The target was a C2 domain-containing protein from Basidiobolus meristosporus CBS 931.73.

Target sequence: MTKCSLPLYLKMSAQVTVIEGRNLKNNDLFDKIDPIFKLYTGHGITSKEKTSAKKNDTNPVYNETFTLKYDNSHSELHVELLDREMMGLDTDKVGSTIVSLQEVASLGSVDRWYTLQNKHGKSVGEVHLLINIV

Starting binder sequence: EEEGLSEEELLAKYKKTAKKIERYFNTYRKMGYSEDQAAMMIAKMYMEKAKNADKIIQRILDKGQVSSFIKKYMKKAVKKYKKENQ

Predicted structure:
Amino acid sequence: MTKCSLPLYLKMSAQVTVIEGRNLKNNDLFDKIDPIFKLYTGHGITSKEKTSAKKNDTNPVYNETFTLKYDNSHSELHVELLDREMMGLDTDKVGSTIVSLQEVASLGSVDRWYTLQNKHGKSVGEVHLLINIV
Amino acid sequence: EEEGLSEEELLAKYKKTAKKIERYFNTYRKMGYSEDQAAMMIAKMYMEKAKNADKIIQRILDKGQVSSFIKKYMKKAVKKYKKENQ
Repeated sequence: MTKCSLPLYLKMSAQVTVIEGRNLKNNDLFDKIDPIFKLYTGHGITSKEKTSAKKNDTNPVYNETFTLKYDNSHSELHVELLDREMMGLDTDKVGSTIVSLQEVASLGSVDRWYTLQNKHGKSVGEVHLLINIV
Repeated sequence: EEEGLSEEELLAKYKKTAKKIERYFNTYRKMGYSEDQAAMMIAKMYMEKAKNADKIIQRILDKGQVSSFIKKYMKKAVKKYKKENQ
């Protein structure tokens, strides 16, 4: 019934490319953001990654690729938009989205824009992700 | 941006940012920077984030309940930044 005959505890991997962001909003009183994207699945320490930081850029281009491990219990890819302040002394969470890696696996891959929402459910911009299951 | 926010939402943001300014100031002081240096680094960072940043900072300092000690250095730093860059 599965796509392959894997042991119960076998881990899988997602290759996630953060291509770019657009129209990224700042949650504070100022216009510009220093955006970083944090990615994680919760499958242990090696399933967390961060892009480089861009400076004062609401439409950043990254083209940065990461491999994150996941499993059936940790199959949500969390993508968080952070604003890096004071050369990393502070990092504010601006918004986030969640991607089902089980859905990505059923499709094979995705190349899609995802809306980022703040804690009040309002859009704070979009992120363009390319995701392949490996 | 302050546009489109209620007075209550603005006050909450002023207080949040004021706490950040105090934390940054104290952190730079612990790192060995003088009060003037700490305030200038903070002022420069915010002044680069918006064209009306000086007015935004002024409202934060006045309404966000920043200690009078830190407020003095921050106001001096913003004034100095504007003089040197205008």

All structures and binding outcomes here were predicted by computation, and none was measured.

## Candidate 1

Glu2Asp + Leu10Ala + Lys20Ile ranked lower than the starting design. The variant could not be placed on the target with confidence. Lys20, in the binder's first helix, had formed salt bridges with the target's Glu85, Asp90 and Asp92, while the other two positions had only grazed its Leu29. Removing the positive charge beside that acidic cluster was the likeliest cause.

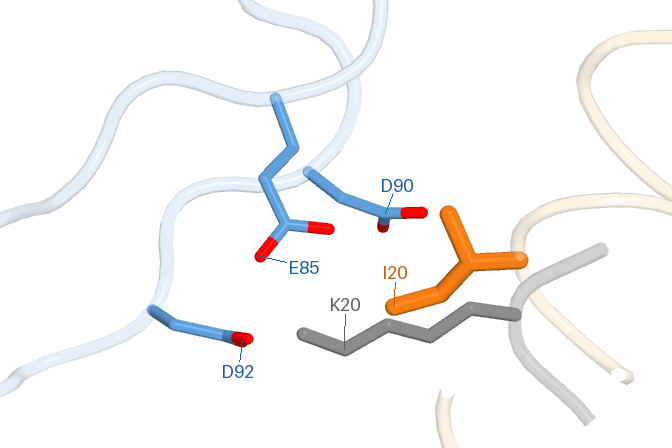
Lys20Ile by the target's Glu85, Asp90 and Asp92, with the old side chain gray, the new one orange and target residues blue. Only one of the repeated predictions is pictured each time, with dashes for its possible hydrogen bonds; the text follows the consensus of the predictions, so the two can differ.

## Candidate 2

The predicted effect of Leu10Met + Tyr24Leu was negative. In the first helix, Tyr24 had hydrogen-bonded to the target's Glu85 and Asp90 and rested against Met86 and Asp90. Leucine, shorter and lacking a hydroxyl, kept only Met86, which probably explained the drop. Binder position 10 remained at the fringe.

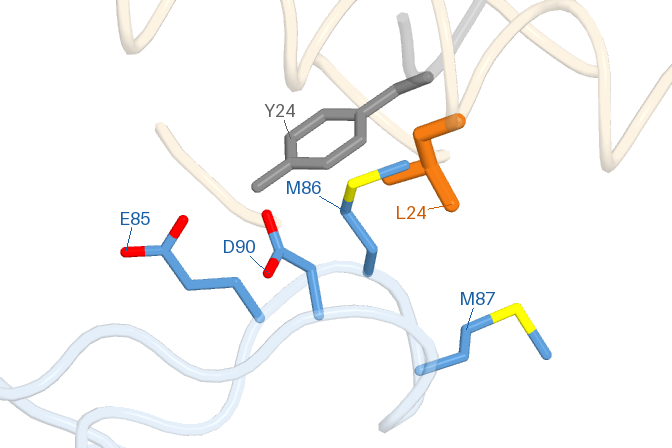
Tyr24Leu with the target's Glu85, Met86, Met87 and Asp90.

## Candidate 3

Thr27Ile + Tyr28Phe ranked higher and became the current lead. Both edits removed a hydroxyl from the first helix where it faced hydrophobic target residues. Ile27 stayed against the target's Leu89, and Phe28 added Met87 to the tyrosine's contacts with Met86 and Leu89. The binder's Tyr24 also reached Leu89. A better nonpolar match plausibly helped, though neither edit was tested alone.

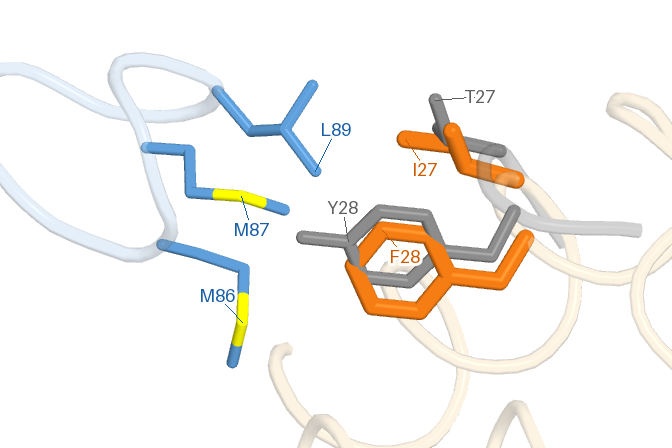
Tyr28Phe and Thr27Ile against the target's Met86, Met87 and Leu89.

## Candidate 4

Met41Ile + Ala50Ser + Ser67Asp ranked about level with the current lead and was not kept. Ser50, in a binder loop, retained alanine's contact with the target's Asp31, hydrogen-bonded to its backbone and touched Phe30. Ile41 gave up methionine's faint contact with the target's Met86 and Met87, and binder position 67 stayed off the interface. Small gains and losses may have cancelled.

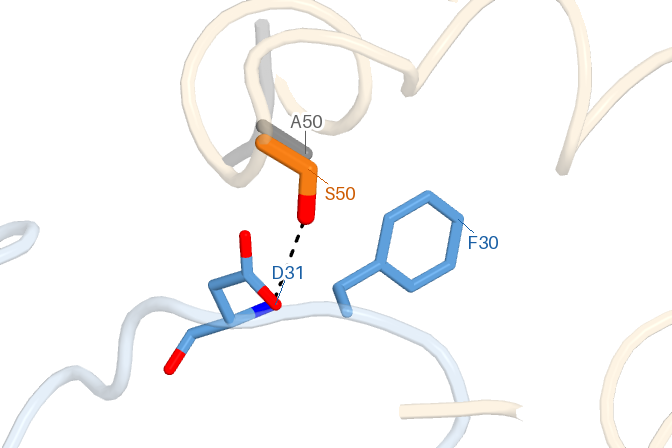
Ala50Ser beside the target's Phe30 and Asp31.

## Candidate 5

With Tyr24Val + Glu48Phe, the predicted effect was strongly negative. Val24 reached only the target's Met86, losing Leu89 and the hydrogen bonds to Glu85 and Asp90. In the second helix, Phe48 traded a salt bridge with the target's Lys55 for a backbone hydrogen bond to Asn56. The binder's Lys20 found extra acidic partners, but these apparently could not compensate.

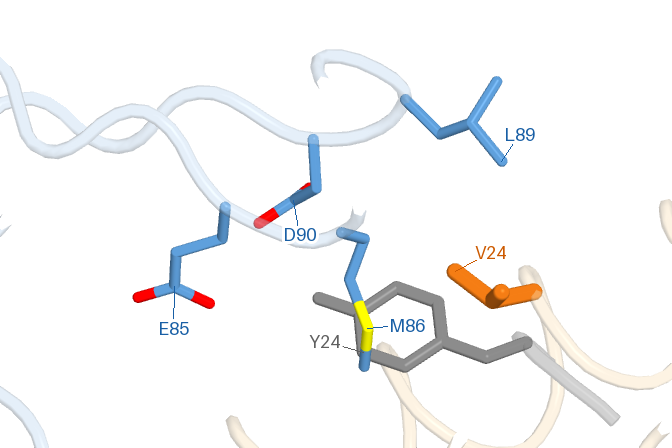
Tyr24Val with the target's Glu85, Met86, Leu89 and Asp90.

## Candidate 6

Glu2Arg + Ile42Ser ranked lower. Arg2 only skimmed the target's Asp28, Leu29 and Asp31, forming no salt bridge. Ile42, in the second helix, had leaned on the target's Met86, and the small, polar serine lost that contact. The binder's Phe28 also left Leu89, suggesting a looser hydrophobic patch.

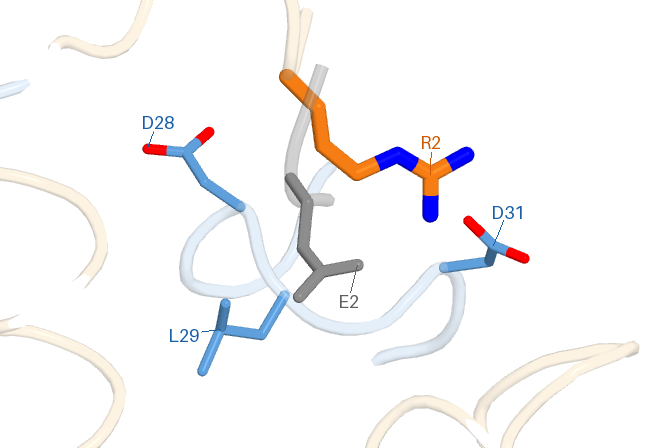
Glu2Arg near the target's Asp28, Leu29 and Asp31, with the old binder overlaid on the new pose.

## Candidate 7

Ile27Glu + Phe28Val + Lys49Val had a negative predicted effect. Glu27 hardly met the target's Leu89, and Val28 lost the ring's hold on Met86, Met87 and Leu89. Lys49, in the second helix, had tied together the target's Phe30, Asp31, Lys32, Asp34 and Asn56, whereas valine touched only Lys32. Any of these losses could have mattered.

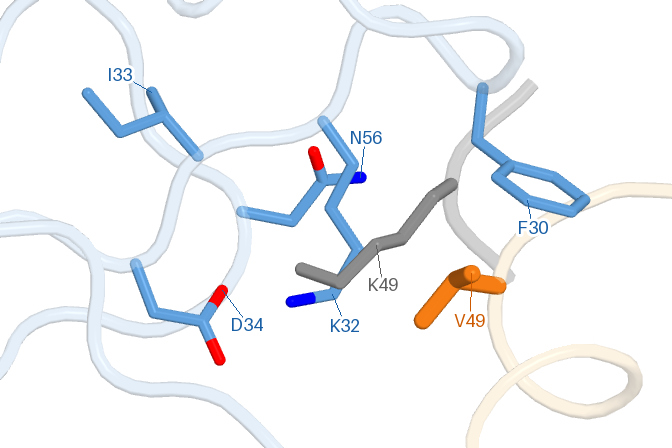
Lys49Val with the target's Phe30, Lys32, Ile33, Asp34 and Asn56.

## Candidate 8

Lys20Glu + Tyr46Ile ranked far lower, and no reliable binding pose emerged. Glu20 put a negative charge where lysine had paired with the target's Glu85 and Asp92, so repulsion was a likely contributor. The other edit removed a second-helix ring that had rested on the target's Phe30.

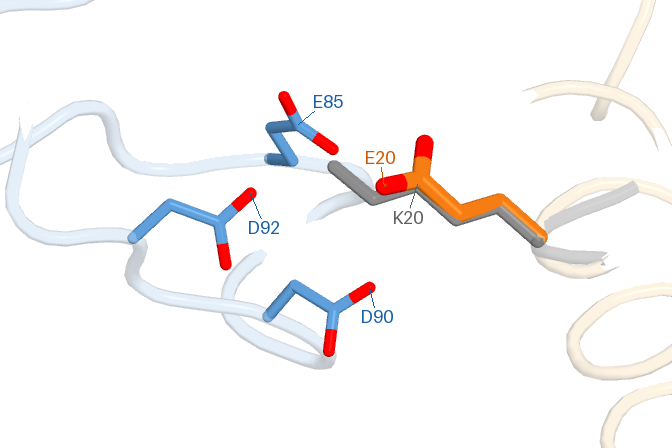
Lys20Glu by the target's Glu85, Asp90 and Asp92, with the variant overlaid on the earlier design's pose.

## Candidate 9

The predicted effect of Glu1Asp + Ile56Trp was neutral, so the current lead stood. In the third helix, Trp56 kept isoleucine's contacts with the target's Leu29 and Phe30 and added a hydrogen bond to the Leu29 backbone. However, Asp1 lost the N-terminal backbone bonds to the target's Asp28 and Leu29, and the binder's Lys13 let go of Asn27 and Leu29. The larger ring seemed to fit without a net benefit.

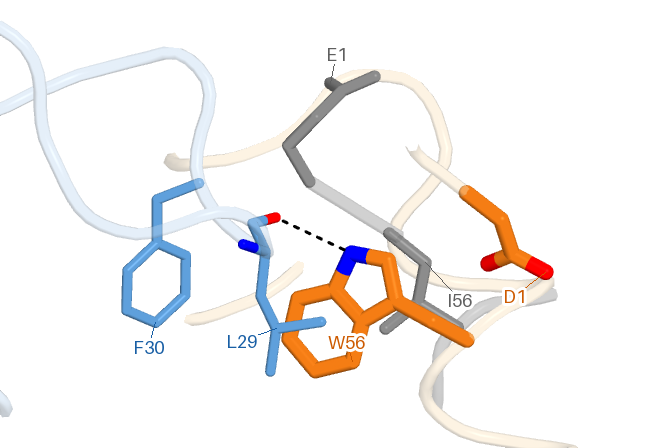
Ile56Trp and Glu1Asp with the target's Leu29 and Phe30, the old binder overlaid on the new pose.

## Candidate 10

Glu2Gln + Phe28Ile + Ile42Ala ranked much lower. Ile28 held the target's Met86 but lost Met87 and Leu89, while Ala42 no longer reached Met86. Gln2 stayed peripheral. Both helix positions were still nonpolar, which suggested that this patch needed size and shape as well as hydrophobicity.

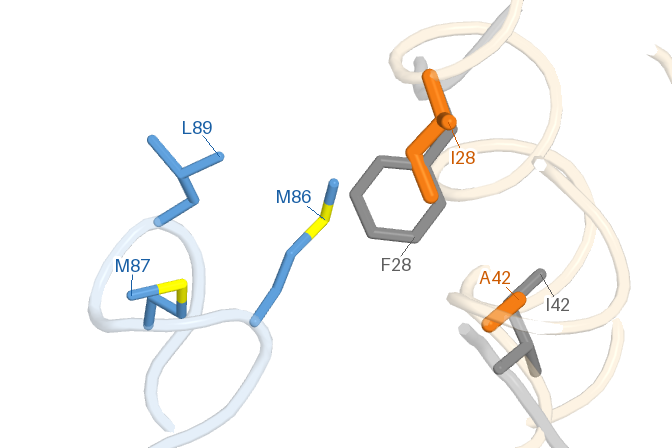
Phe28Ile and Ile42Ala with the target's Met86, Met87 and Leu89.

## Candidate 11

The predicted effect of Met45Tyr + Gln65Val was positive, and this became the current lead. In the second helix, Tyr45 kept methionine's contact with the target's Met86 and extended to Glu85. The binder's Lys49 also settled against the target's Lys32 and Asn56. Binder position 65 lay off the interface before and after, making the broader ring the more plausible source of the gain.

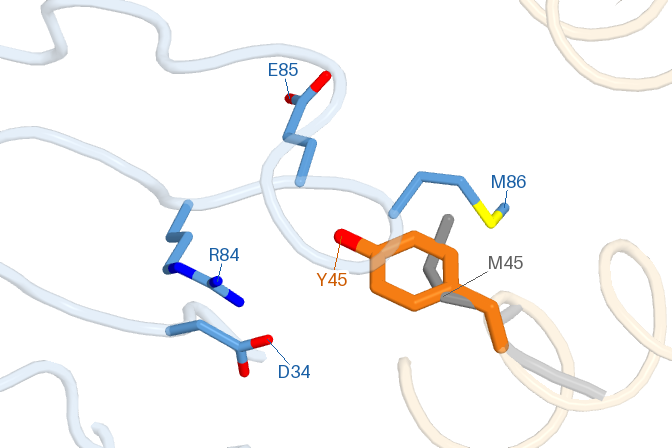
Met45Tyr with the target's Asp34, Arg84, Glu85 and Met86.

## Candidate 12

Lys13Leu + Arg23His + Ala50Tyr ranked well below the current lead. In the first helix, Leu13 still touched the target's Leu29 but could not replace lysine's hydrogen bond to the Asn27 backbone. His23, shorter and mostly uncharged, lost arginine's salt bridge to the target's Asp90. Tyr50 met the target's Phe30 instead of Asp31. The lost polar links offered a likely explanation.

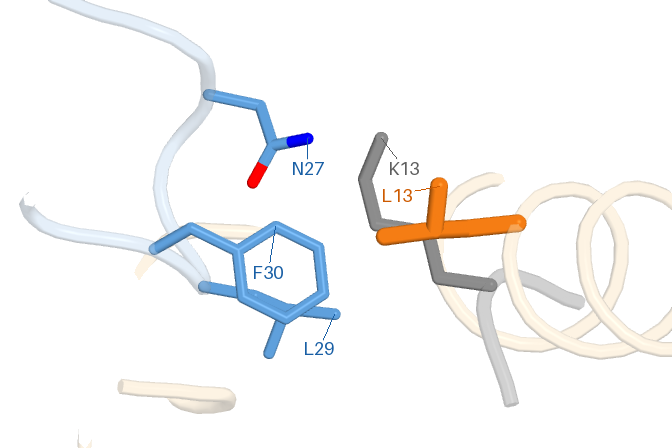
Lys13Leu with the target's Asn27, Leu29 and Phe30.

## Candidate 13

Ala50Ser + Ser67Asp ranked lower. Ser50 added hydrogen bonds to the target's Asp31, including its backbone, and Asp67 made no lasting contact. The binder's Glu1 lost a backbone bond to the target's Leu29 but also moved away from the like-charged Asp31. These contacts did not clearly explain the decline.

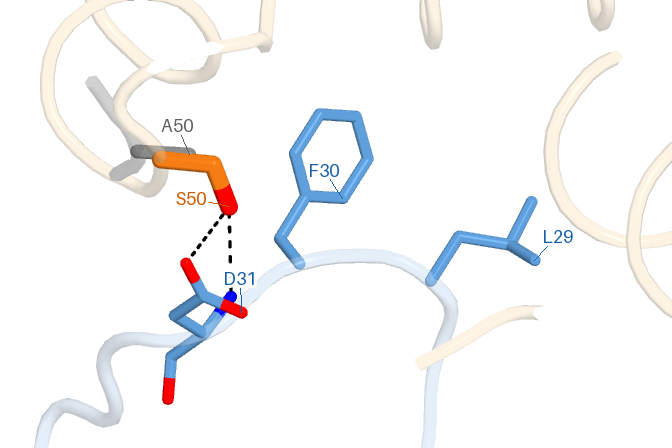
Ala50Ser beside the target's Leu29, Phe30 and Asp31.

## Candidate 14

For Glu2Gln + Tyr24Arg, the predicted effect was sharply negative. Arg24 formed salt bridges with the target's Glu85 and Asp90 and still touched Met86, but lost tyrosine's packing against Leu89 and Asp90. Gln2 stayed marginal, although the binder's Glu1 lost its backbone bond to Leu29. Together with the leucine and valine variants, this suggested that position 24 favored a ring with a hydroxyl, even over a complementary charge.

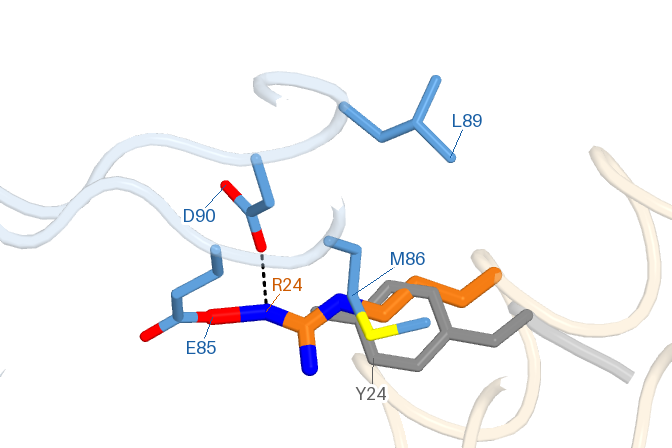
Tyr24Arg with the target's Glu85, Met86, Leu89 and Asp90.

## Candidate 15

Glu1Ala + Ala50Ser + Tyr73Lys ranked higher and was carried forward as the current lead. Ala1 removed a negative charge near the target's Asp31, and its backbone bonded to Asp28 and Phe30 in place of Leu29 and Phe30. Ser50 again hydrogen-bonded to the Asp31 backbone, while position 73, in the fourth helix, stayed clear of the target. Since Ala50Ser had appeared in earlier candidates without a gain, relief of repulsion was a plausible but unisolated cause.

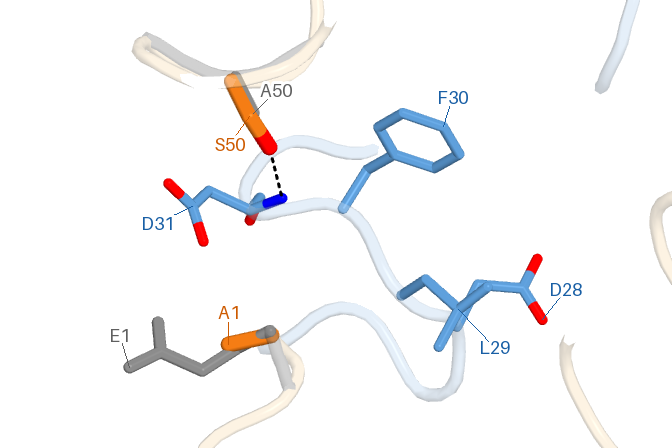
Glu1Ala and Ala50Ser along the target's Asp28, Leu29, Phe30 and Asp31.

## Candidate 16

Lys20Arg + Lys49Val ranked lower. Arg20 stayed positive and paired with the target's Asp90 and Asp92 instead of Glu85 and Asp92. Val49 again touched only the target's Lys32, giving up the Asp34 salt bridge, the Phe30 contact and the hydrogen bonds to Asp31, Lys32 and Asn56. That loss looked the more damaging, though a cost from arginine could not be excluded.

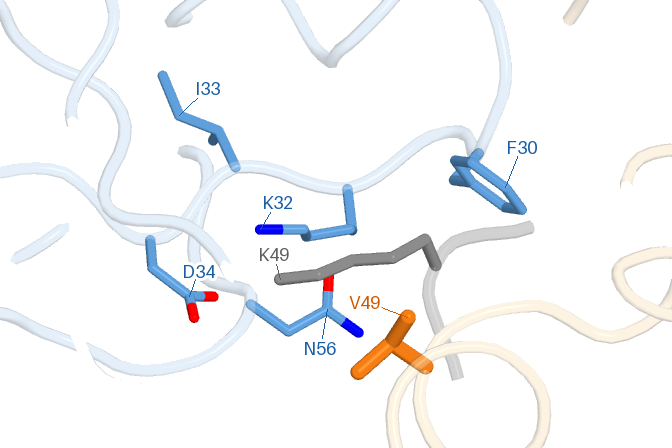
Lys49Val beside the target's Phe30, Lys32, Ile33, Asp34 and Asn56.

## Candidate 17

Ala1Gly + Lys20Val + Ala53Ser had a large negative predicted effect. Gly1 preserved the backbone bonds to the target's Asp28 and Phe30, and Ser53, in the third helix, still touched Phe30. Val20 lost the salt bridges to the target's Glu85 and Asp92, and the binder's Ile27 slipped off Leu89. This again pointed to the charge at position 20.

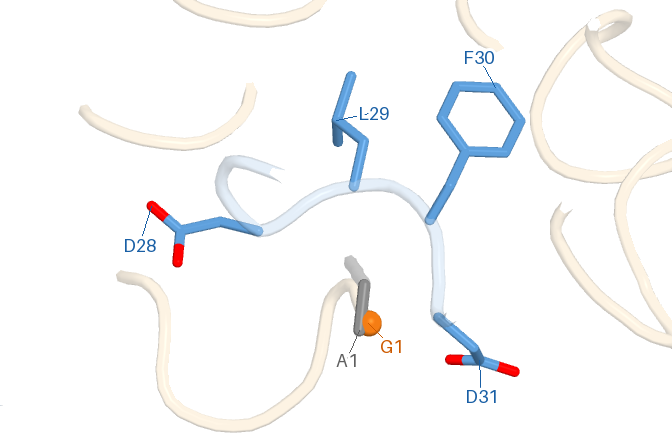
Ala1Gly along the target's Asp28, Leu29, Phe30 and Asp31.

## Candidate 18

Arg23Lys + Ile42His + Tyr46Phe ranked far lower. Despite keeping the charge, Lys23 lost the salt bridge to the target's Asp90, perhaps for lack of arginine's reach. His42 still met the target's Met86, though with a more polar side chain. Phe46 kept Phe30 but lost Met86. Blame could not be assigned to any single edit.

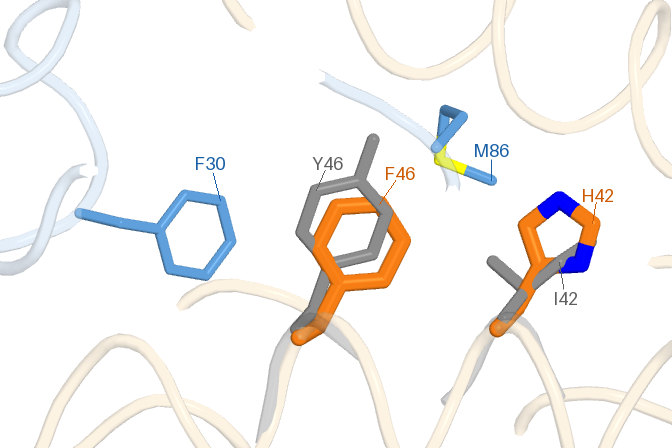
Tyr46Phe and Ile42His with the target's Phe30 and Met86.

## Candidate 19

The predicted effect of Ala1Glu + Phe28Val was negative. Glu1 returned an acid to the N-terminus and lost the backbone bonds to the target's Asp28 and Phe30. Val28 only brushed the target's Met86 and Leu89, and the binder's Met41 and Tyr46 lost Met87 and Met86, respectively. The ring may have helped organize the surrounding packing.

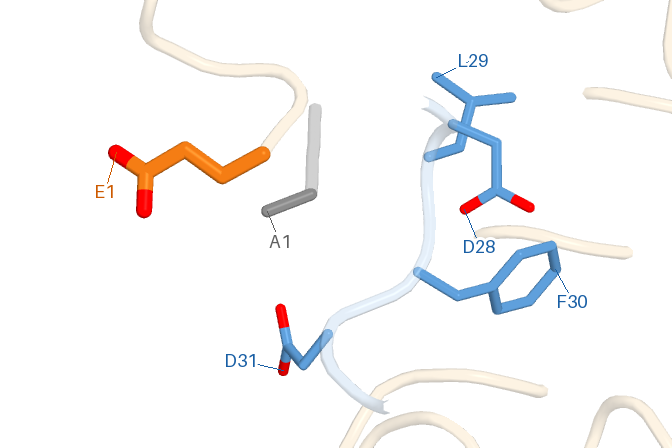
Ala1Glu by the target's Asp28, Leu29, Phe30 and Asp31.

## Final design

Candidate 15 was the best overall and ranked far higher than the start, with a confidently predicted interface. It carried Glu1Ala + Thr27Ile + Tyr28Phe + Met45Tyr + Ala50Ser + Gln65Val + Tyr73Lys.

Final binder sequence: AEEGLSEEELLAKYKKTAKKIERYFNIFRKMGYSEDQAAMMIAKYYMEKSKNADKIIQRILDKGVVSSFIKKKMKKAVKKYKKENQ

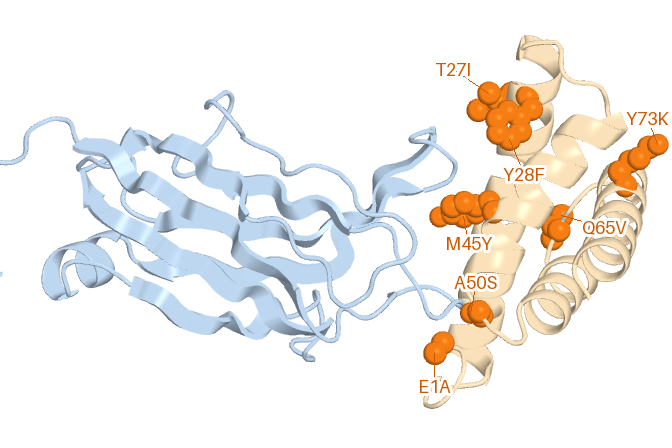
The final complex, with the target pale blue, the binder pale orange and side chains that differ from the start as orange spheres.

## What the predictions favored

The predictions favored a binder covering two hydrophobic patches and pairing with the acids beside them. The target's Met86, Met87 and Leu89 were best served by bulky nonpolar or aromatic side chains: the binder's Ile27, Phe28, Met41, Ile42, Tyr45 and Tyr46. The target's Leu29 and Phe30 were covered by the binder's Tyr14, Tyr46, Ala53, Ile56, Ile57 and Ile60.

The target's Glu85, Asp90 and Asp92 called for the binder's Lys20 and Arg23, with Tyr24 supplying both packing and a hydrogen bond. Long lysines at binder positions 13 and 49 also combined packing with polar bonds, Lys49 pairing with the target's Asp34. Near the target's Asp31, the best design had small, uncharged residues at positions 1 and 50.

The changes to avoid, mostly inferred from combined edits, were neutral or acidic residues at binder position 20, replacement of Arg23, Tyr24 or Lys49, and smaller side chains at 28 or 42. Added hydrogen bonds or salt bridges did not by themselves assure a better prediction.